User: What surface does this nanobody cover on its target, ribosomal protein bL21 from Deinococcus geothermalis?

Target: MFAIIQSGGKQYRVQEGDVVRVETLKGEAGDKLELKPILVGGNDTLLGDEAARFTVNAEIVEHGLGKKIYIRKYKSGIQYRRRNGHRQPYTAIRITSIA

Starting nanobody: EVQLVESGGGLVQPGGSLRLSCAASDYTVSTNLTGWYRQAPGKGREFVAAITIDGMTIYADSVKGRFTISRDNSKNTVYLQMNSLRAEDTAVYYCAAFEYDPGYREYWGQGTQVTVSS

Predicted complex (target, then binder):
């Protein structure tokens, strides 16, 4: 059984036991989350109201920073491709159950 | 008003191929879950395929390896390429869209007939 969840404008395929890096969420490591799936897959594939009857239970594992990327900046008509590095913040969550 | 318009259905022999199109208006296919369902005579609606915002694809087991869902954001259109068609694929195919923000909404096209017969 798997689910598709939507968080921070992105969609993630998850299964019980997965650790997934999502857009930052409020909370501390160990906090429990209840997420609503947009799709649940298994013997049948469920979307809409049928999927919404399920709950994706998760736990915050950590907050962190992703890979460093370089942000393009403009200066007096000159285009800079690299200046200061930037890392995208994330929240890692563990999927504890889908039910 | 959101409209989904399916096209590309028809009569085809077993083993043939068809490509269905779902053109959307007043709805952006790249920002919502969009998919295909089908309904054979006397049967309930059956999930076929879906494509997520990020381009992830999901297929019913009965069509895996034969059907491919895709999306062209510049044309606001979702496609279903159906290969190796079988008689059991005969159905009305519906485009469906699922909006979750600001609130839950379902949108359905009127359907396009696919008939696989020798």

Reply: It covers the target's strands around Gln11 and Ile38, and the loop carrying Leu47 and Gly48, which leads to Asp49 in a helix. All structures and binding outcomes here come from computational prediction, not measurement. Numbering runs sequentially along each chain, without an antibody scheme.

User: Does the nanobody mutant p.Ile53Asn outperform the starting design in predicted binding?

Reply: No, they perform alike. This CDR2 position keeps its backbone hydrogen bond to target Gln11, and asparagine adds one to the backbone of Gly9. Binder Asp54 and Tyr100 lose hydrogen bonds, perhaps cancelling the benefit. The starting design remains the parent, the best so far.

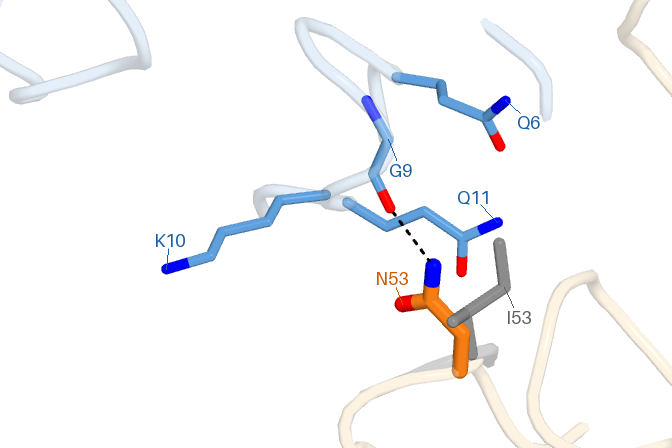
p.Ile53Asn near target Gly9 and Gln11, with the old side chain gray, the new one orange and target residues blue. Dashes in these pictures mark polar contacts in a single prediction; a bond that most other predictions lack is treated as absent in the text.

User: In what direction, if any, would p.Leu33Phe/p.Ala50His/p.Asp54Pro move binding?

Reply: Sharply downward, by prediction. In the parent, Leu33 in CDR1 rests against target Ile38 and Leu47, while in CDR2 Ala50 grazes Leu47 and Asp54 hydrogen-bonds to Gln11's backbone. The mutant has no reliable placement, so its contacts cannot single out a cause.

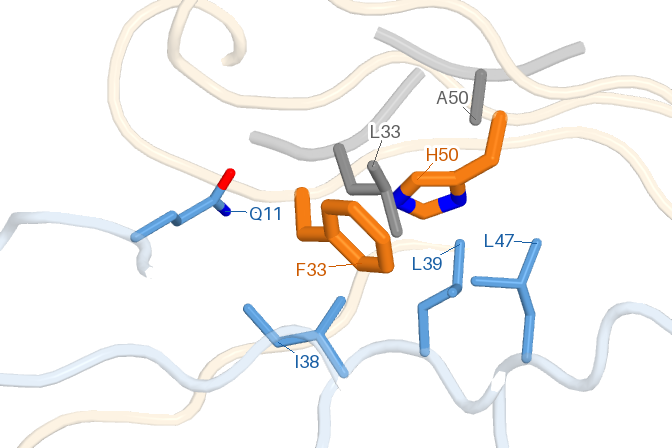
p.Leu33Phe and p.Ala50His with target Gln11, Ile38, Leu39 and Leu47.

User: Is p.Leu33Phe alone a gain, a loss or neutral?

Reply: A predicted loss, milder than the triple replacement, and again with an uncertain pose. A rigid ring may fit poorly where leucine nestles against target Ile38 and Leu47.

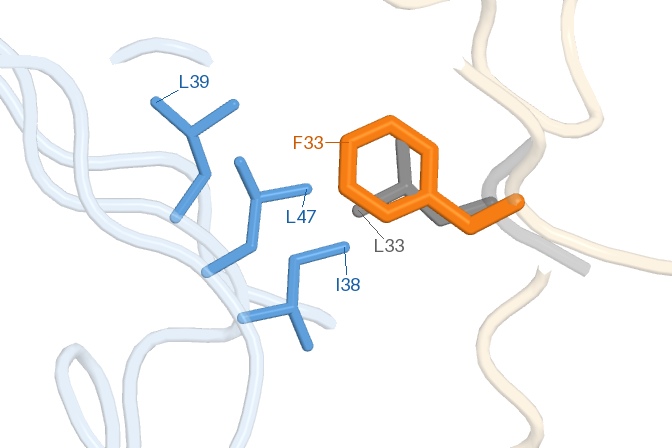
p.Leu33Phe beside target Ile38, Leu39 and Leu47.

User: Does p.Ala50Phe/p.Thr52Ile/p.Ile53His outperform the parent?

Reply: No, it is predicted to underperform. These CDR2 replacements add bulk by target Leu47 and change Thr52 and Ile53, which touch target Gln11. Crowding is plausible, but no dependable pose emerges to show it.

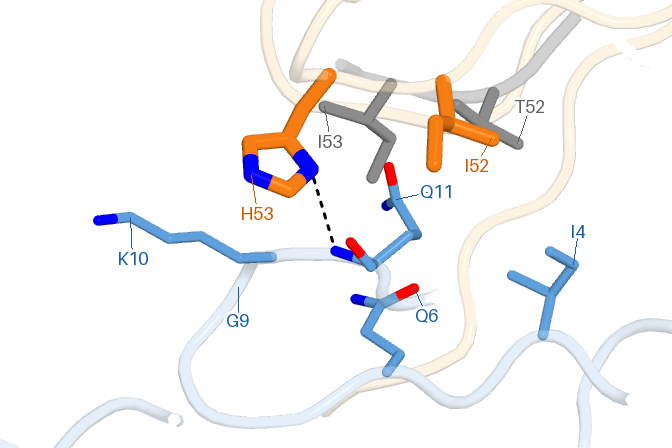
p.Thr52Ile and p.Ile53His near target Ile4, Gly9 and Gln11.

User: Which way would p.Phe98Glu move binding?

Reply: Far downward in the model, with no trustworthy pose. Phe98 in CDR3 covers target Leu47 and Gly48, and a charged carboxylate probably suits that nonpolar patch badly.

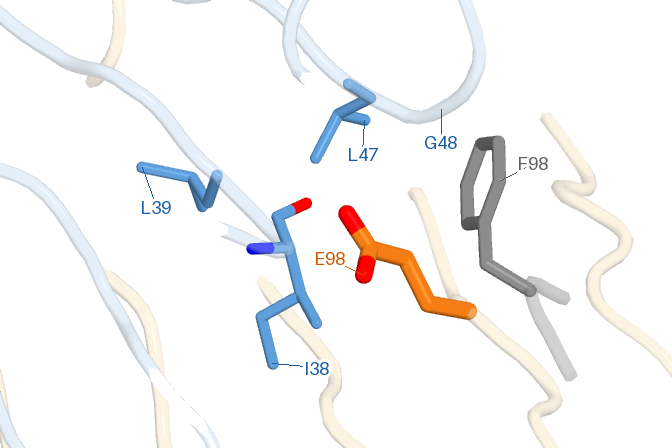
p.Phe98Glu near target Leu47 and Gly48.

User: How would you label p.Ile58Val/p.Glu106Asn?

Reply: A predicted gain, making it the new parent. In CDR2, Val58 keeps isoleucine's contact with target Leu39 and adds Phe2. In CDR3, Asn106 hydrogen-bonds to target Asp49, where glutamate placed a like charge, although binder Tyr104 loses its bond to Asp49's backbone. Either replacement could be responsible.

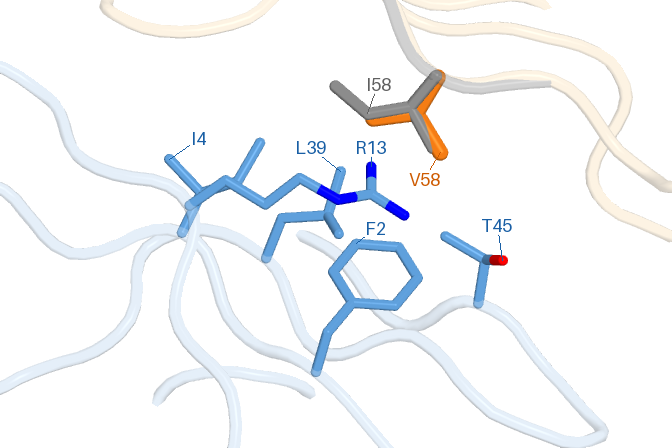
p.Ile58Val beside target Phe2 and Leu39.

User: Does p.Phe98Tyr beat this parent?

Reply: No, its predicted binding is weaker. Both rings lie against target Leu47 and Gly48, so the contacts do not explain the drop.

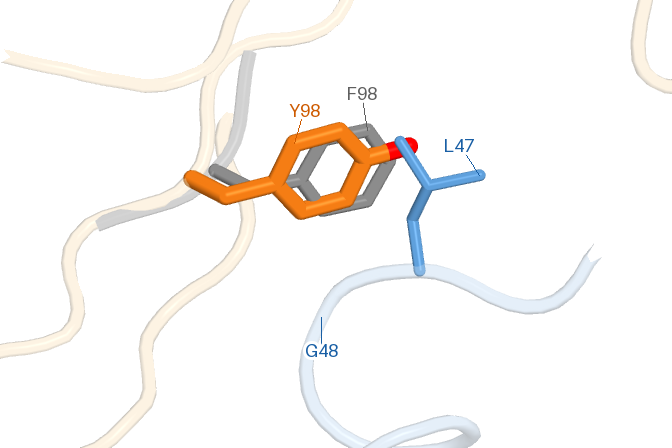
p.Phe98Tyr beside target Leu47 and Gly48.

User: Where would p.Asn106Ile take binding?

Reply: Downward, the prediction says. Isoleucine touches target Gly48 but gives up the hydrogen bond to Asp49. A polar side chain may suit this spot better.

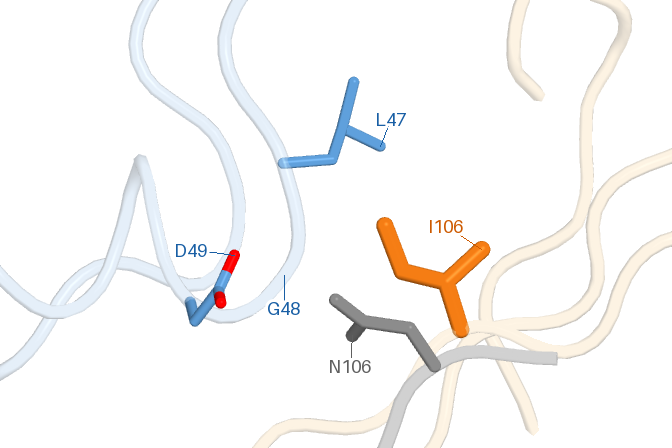
p.Asn106Ile near target Gly48 and Asp49.

User: Gain, loss or neutral for p.Asn32Asp/p.Phe98Tyr/p.Pro102Tyr?

Reply: A large predicted loss. Positions 32 in CDR1 and 102 in CDR3 make no lasting target contact before or after, and Tyr98 keeps target Gly48 but leaves Leu47. Removing proline might loosen CDR3, though that replacement is not isolated.

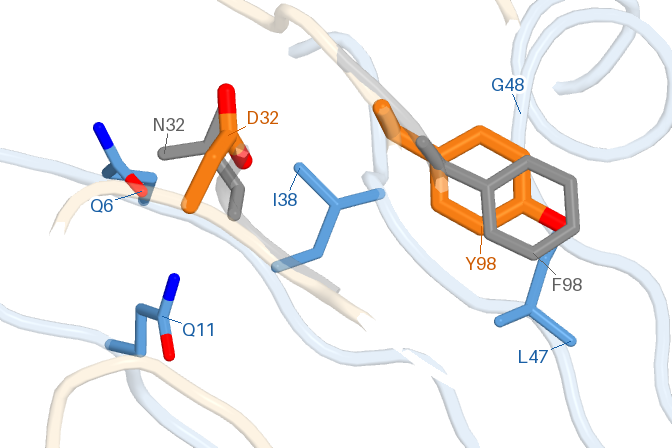
p.Asn32Asp and p.Phe98Tyr with target Gln11, Leu47 and Gly48.

User: Does p.Thr31Ile/p.Asn32Asp/p.Phe98Tyr outperform the parent?

Reply: Yes, it is predicted to, and it becomes the parent. Asp32 now touches target Gln6 and forms a backbone hydrogen bond to Gln11, binder Asp54 gains one there too, and Tyr98 covers target Leu47 and Gly48. Binder Asn106 loses its bond to Asp49. Position 31 makes no steady contact with either side chain, so any effect of Ile31 is probably indirect. Tyr98 was unfavorable alone, so context seems to matter.

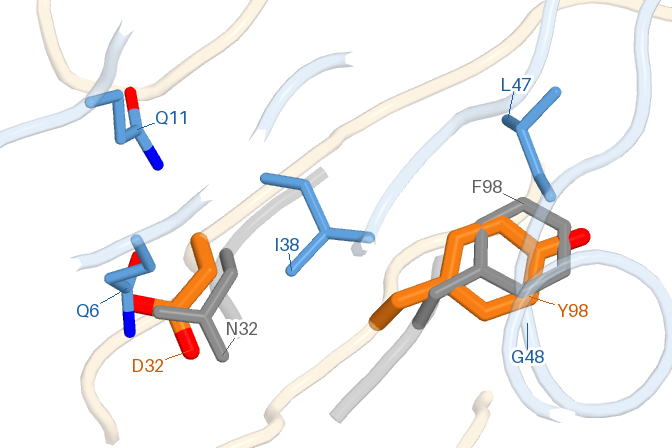
p.Asn32Asp and p.Phe98Tyr with target Gln6, Gln11, Leu47 and Gly48.

User: In what direction would p.Leu33Gly/p.Thr52Leu/p.Tyr104Ile shift binding?

Reply: Steeply downward, as modelled. Glycine gives up Leu33's contacts with target Ile38, Leu39 and Leu47. Leu52 reaches target Ile38 but lacks threonine's hydrogen bond to Gln11, and Ile104 in CDR3 loses tyrosine's bond to the backbone of target Asp49. A new salt bridge from binder Arg45 to target Glu50 apparently cannot compensate.

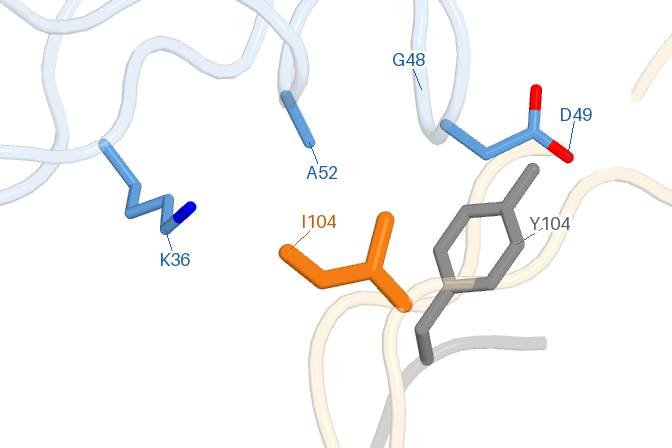
p.Tyr104Ile near target Gly48, Asp49 and Ala52.

User: What label fits p.Asp32Ala?

Reply: Neutral in predicted binding, so the parent stays. Alanine trades target Gln6 for Ile38 and keeps the backbone hydrogen bond to Gln11, suggesting the carboxylate is dispensable. Elsewhere, binder Tyr100 loses hydrogen bonds while Tyr37 gains one.

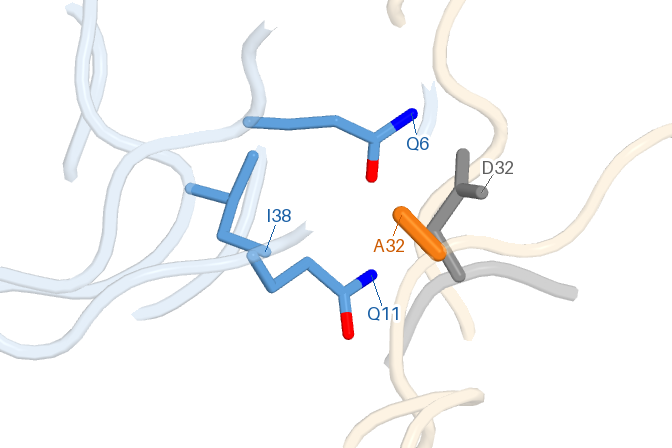
p.Asp32Ala near target Gln6, Gln11 and Ile38.

User: Does p.Tyr100His do better than the parent?

Reply: No, it is expected to do worse. Tyr100 in CDR3 hydrogen-bonds to the backbones of target Ile38 and Gly48. Histidine touches Gln6, Lys36 and Ile38 without those bonds, perhaps because it is shorter.

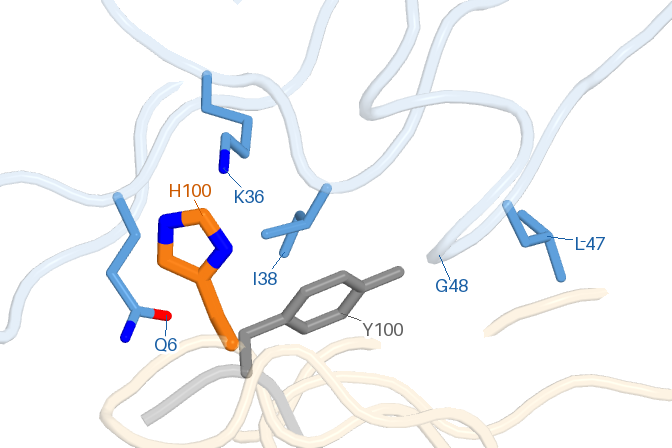
p.Tyr100His among target Gln6, Lys36, Ile38 and Gly48.

User: Which way, if any, would p.Asn106Glu move binding?

Reply: Upward, by prediction, and this becomes the parent. Asn106 no longer had a steady contact, and the restored glutamate puts a like charge near target Asp49, so the contacts do not explain the gain. It hints that Val58 mattered more in the earlier pair, though the background has since changed.

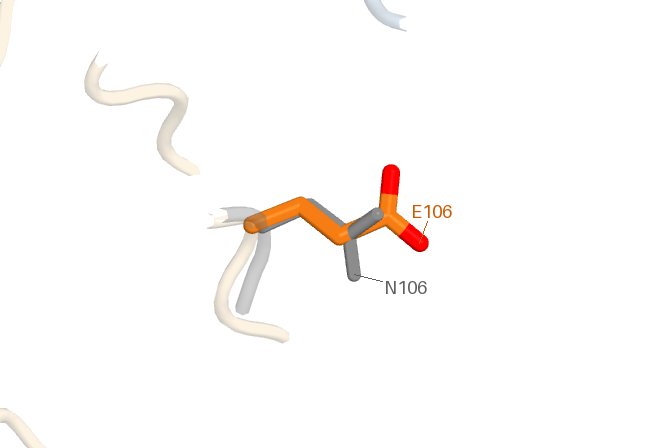
p.Asn106Glu, with no target residue close enough to draw.

User: Is p.Thr52Asn/p.Tyr104Leu a gain, a loss or neutral?

Reply: A predicted loss. Asn52 still hydrogen-bonds to target Gln11 but leaves Ile4, while Leu104 stays against target Gly48 and Asp49 without tyrosine's hydrogen bond. Binder Asp54 also loses its bonds to Gln11. Either replacement could contribute.

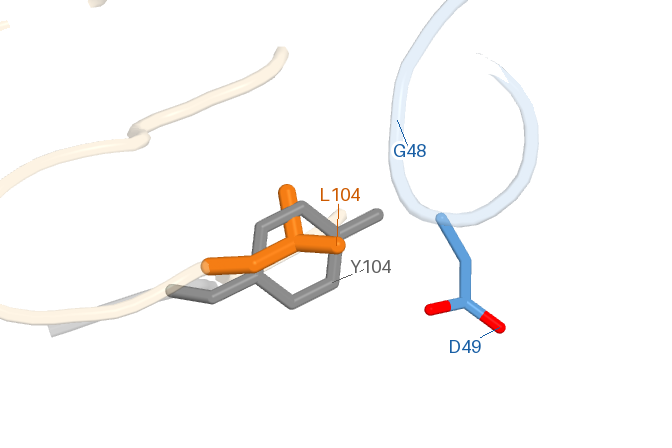
p.Tyr104Leu beside target Gly48 and Asp49.

User: Does p.Ala50Ile outperform the parent?

Reply: No, it falls far behind in predicted binding. Alanine only brushes target Leu39 and Leu47. Isoleucine presses against Leu47, but binder Asp32, Leu33 and Asp54 lose contact with target Gln6, Leu39 and Gln11, respectively. The extra bulk may wedge the surfaces apart.

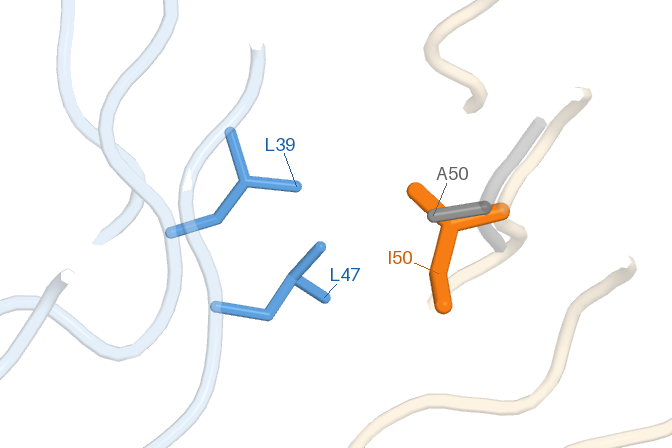
p.Ala50Ile beside target Leu39 and Leu47.

User: Where would p.Ala50Leu/p.Asp54Ile/p.Tyr100Trp take binding?

Reply: Far downward in the prediction, with no reliable pose. The mutant enlarges position 50 and removes the side chains that hydrogen-bond to the backbones of target Gln11, Ile38 and Gly48. Their separate effects are unknown.

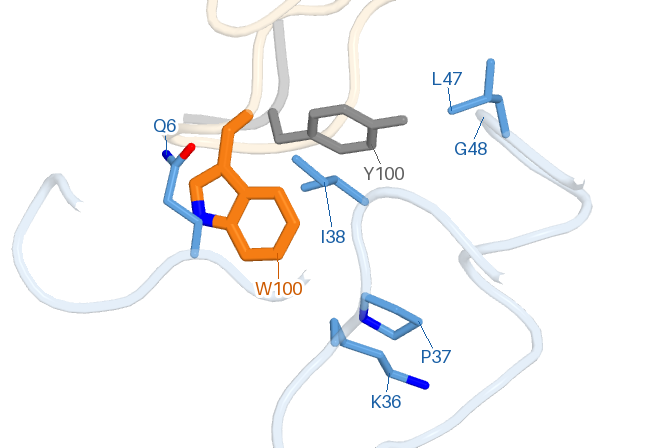
p.Tyr100Trp near target Ile38, Leu47 and Gly48.

User: Which design is best overall?

Reply: The one carrying p.Thr31Ile/p.Asn32Asp/p.Ile58Val/p.Phe98Tyr, with Glu106 restored. Its predicted binding is far better than the start's, and its interface is modelled with confidence.

Final nanobody: EVQLVESGGGLVQPGGSLRLSCAASDYTVSIDLTGWYRQAPGKGREFVAAITIDGMTVYADSVKGRFTISRDNSKNTVYLQMNSLRAEDTAVYYCAAYEYDPGYREYWGQGTQVTVSS

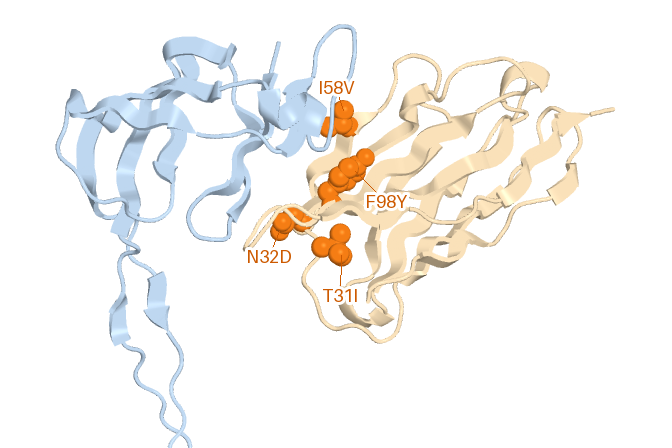
The whole final complex, with the target pale blue, the binder pale orange and side chains that differ from the start as orange spheres.

User: What does this target want from a binder?

Reply: The predictions favor nonpolar cover over the target's Phe2, Ile38, Leu39 and Leu47 patch, supplied by binder Leu33, framework Phe47, Val58 and an aromatic ring at 98, with a small alanine at 50. Around it, they favor hydrogen bonds: to target Gln11 from Thr52, Asp54 and the backbone at 32, and to the backbones of target Ile38, Gly48 and Asp49 from Tyr100 and Tyr104. The evidence for 52, 54 and 104 comes only from combined replacements.

Binder positions 32 and 53 tolerate some change, and 106 does better with the polar residues tried, even one sharing target Asp49's charge. The predictions argue against bulk at 50, phenylalanine at 33, a negative charge at 98, and giving up the tyrosines that bond to the target's backbone.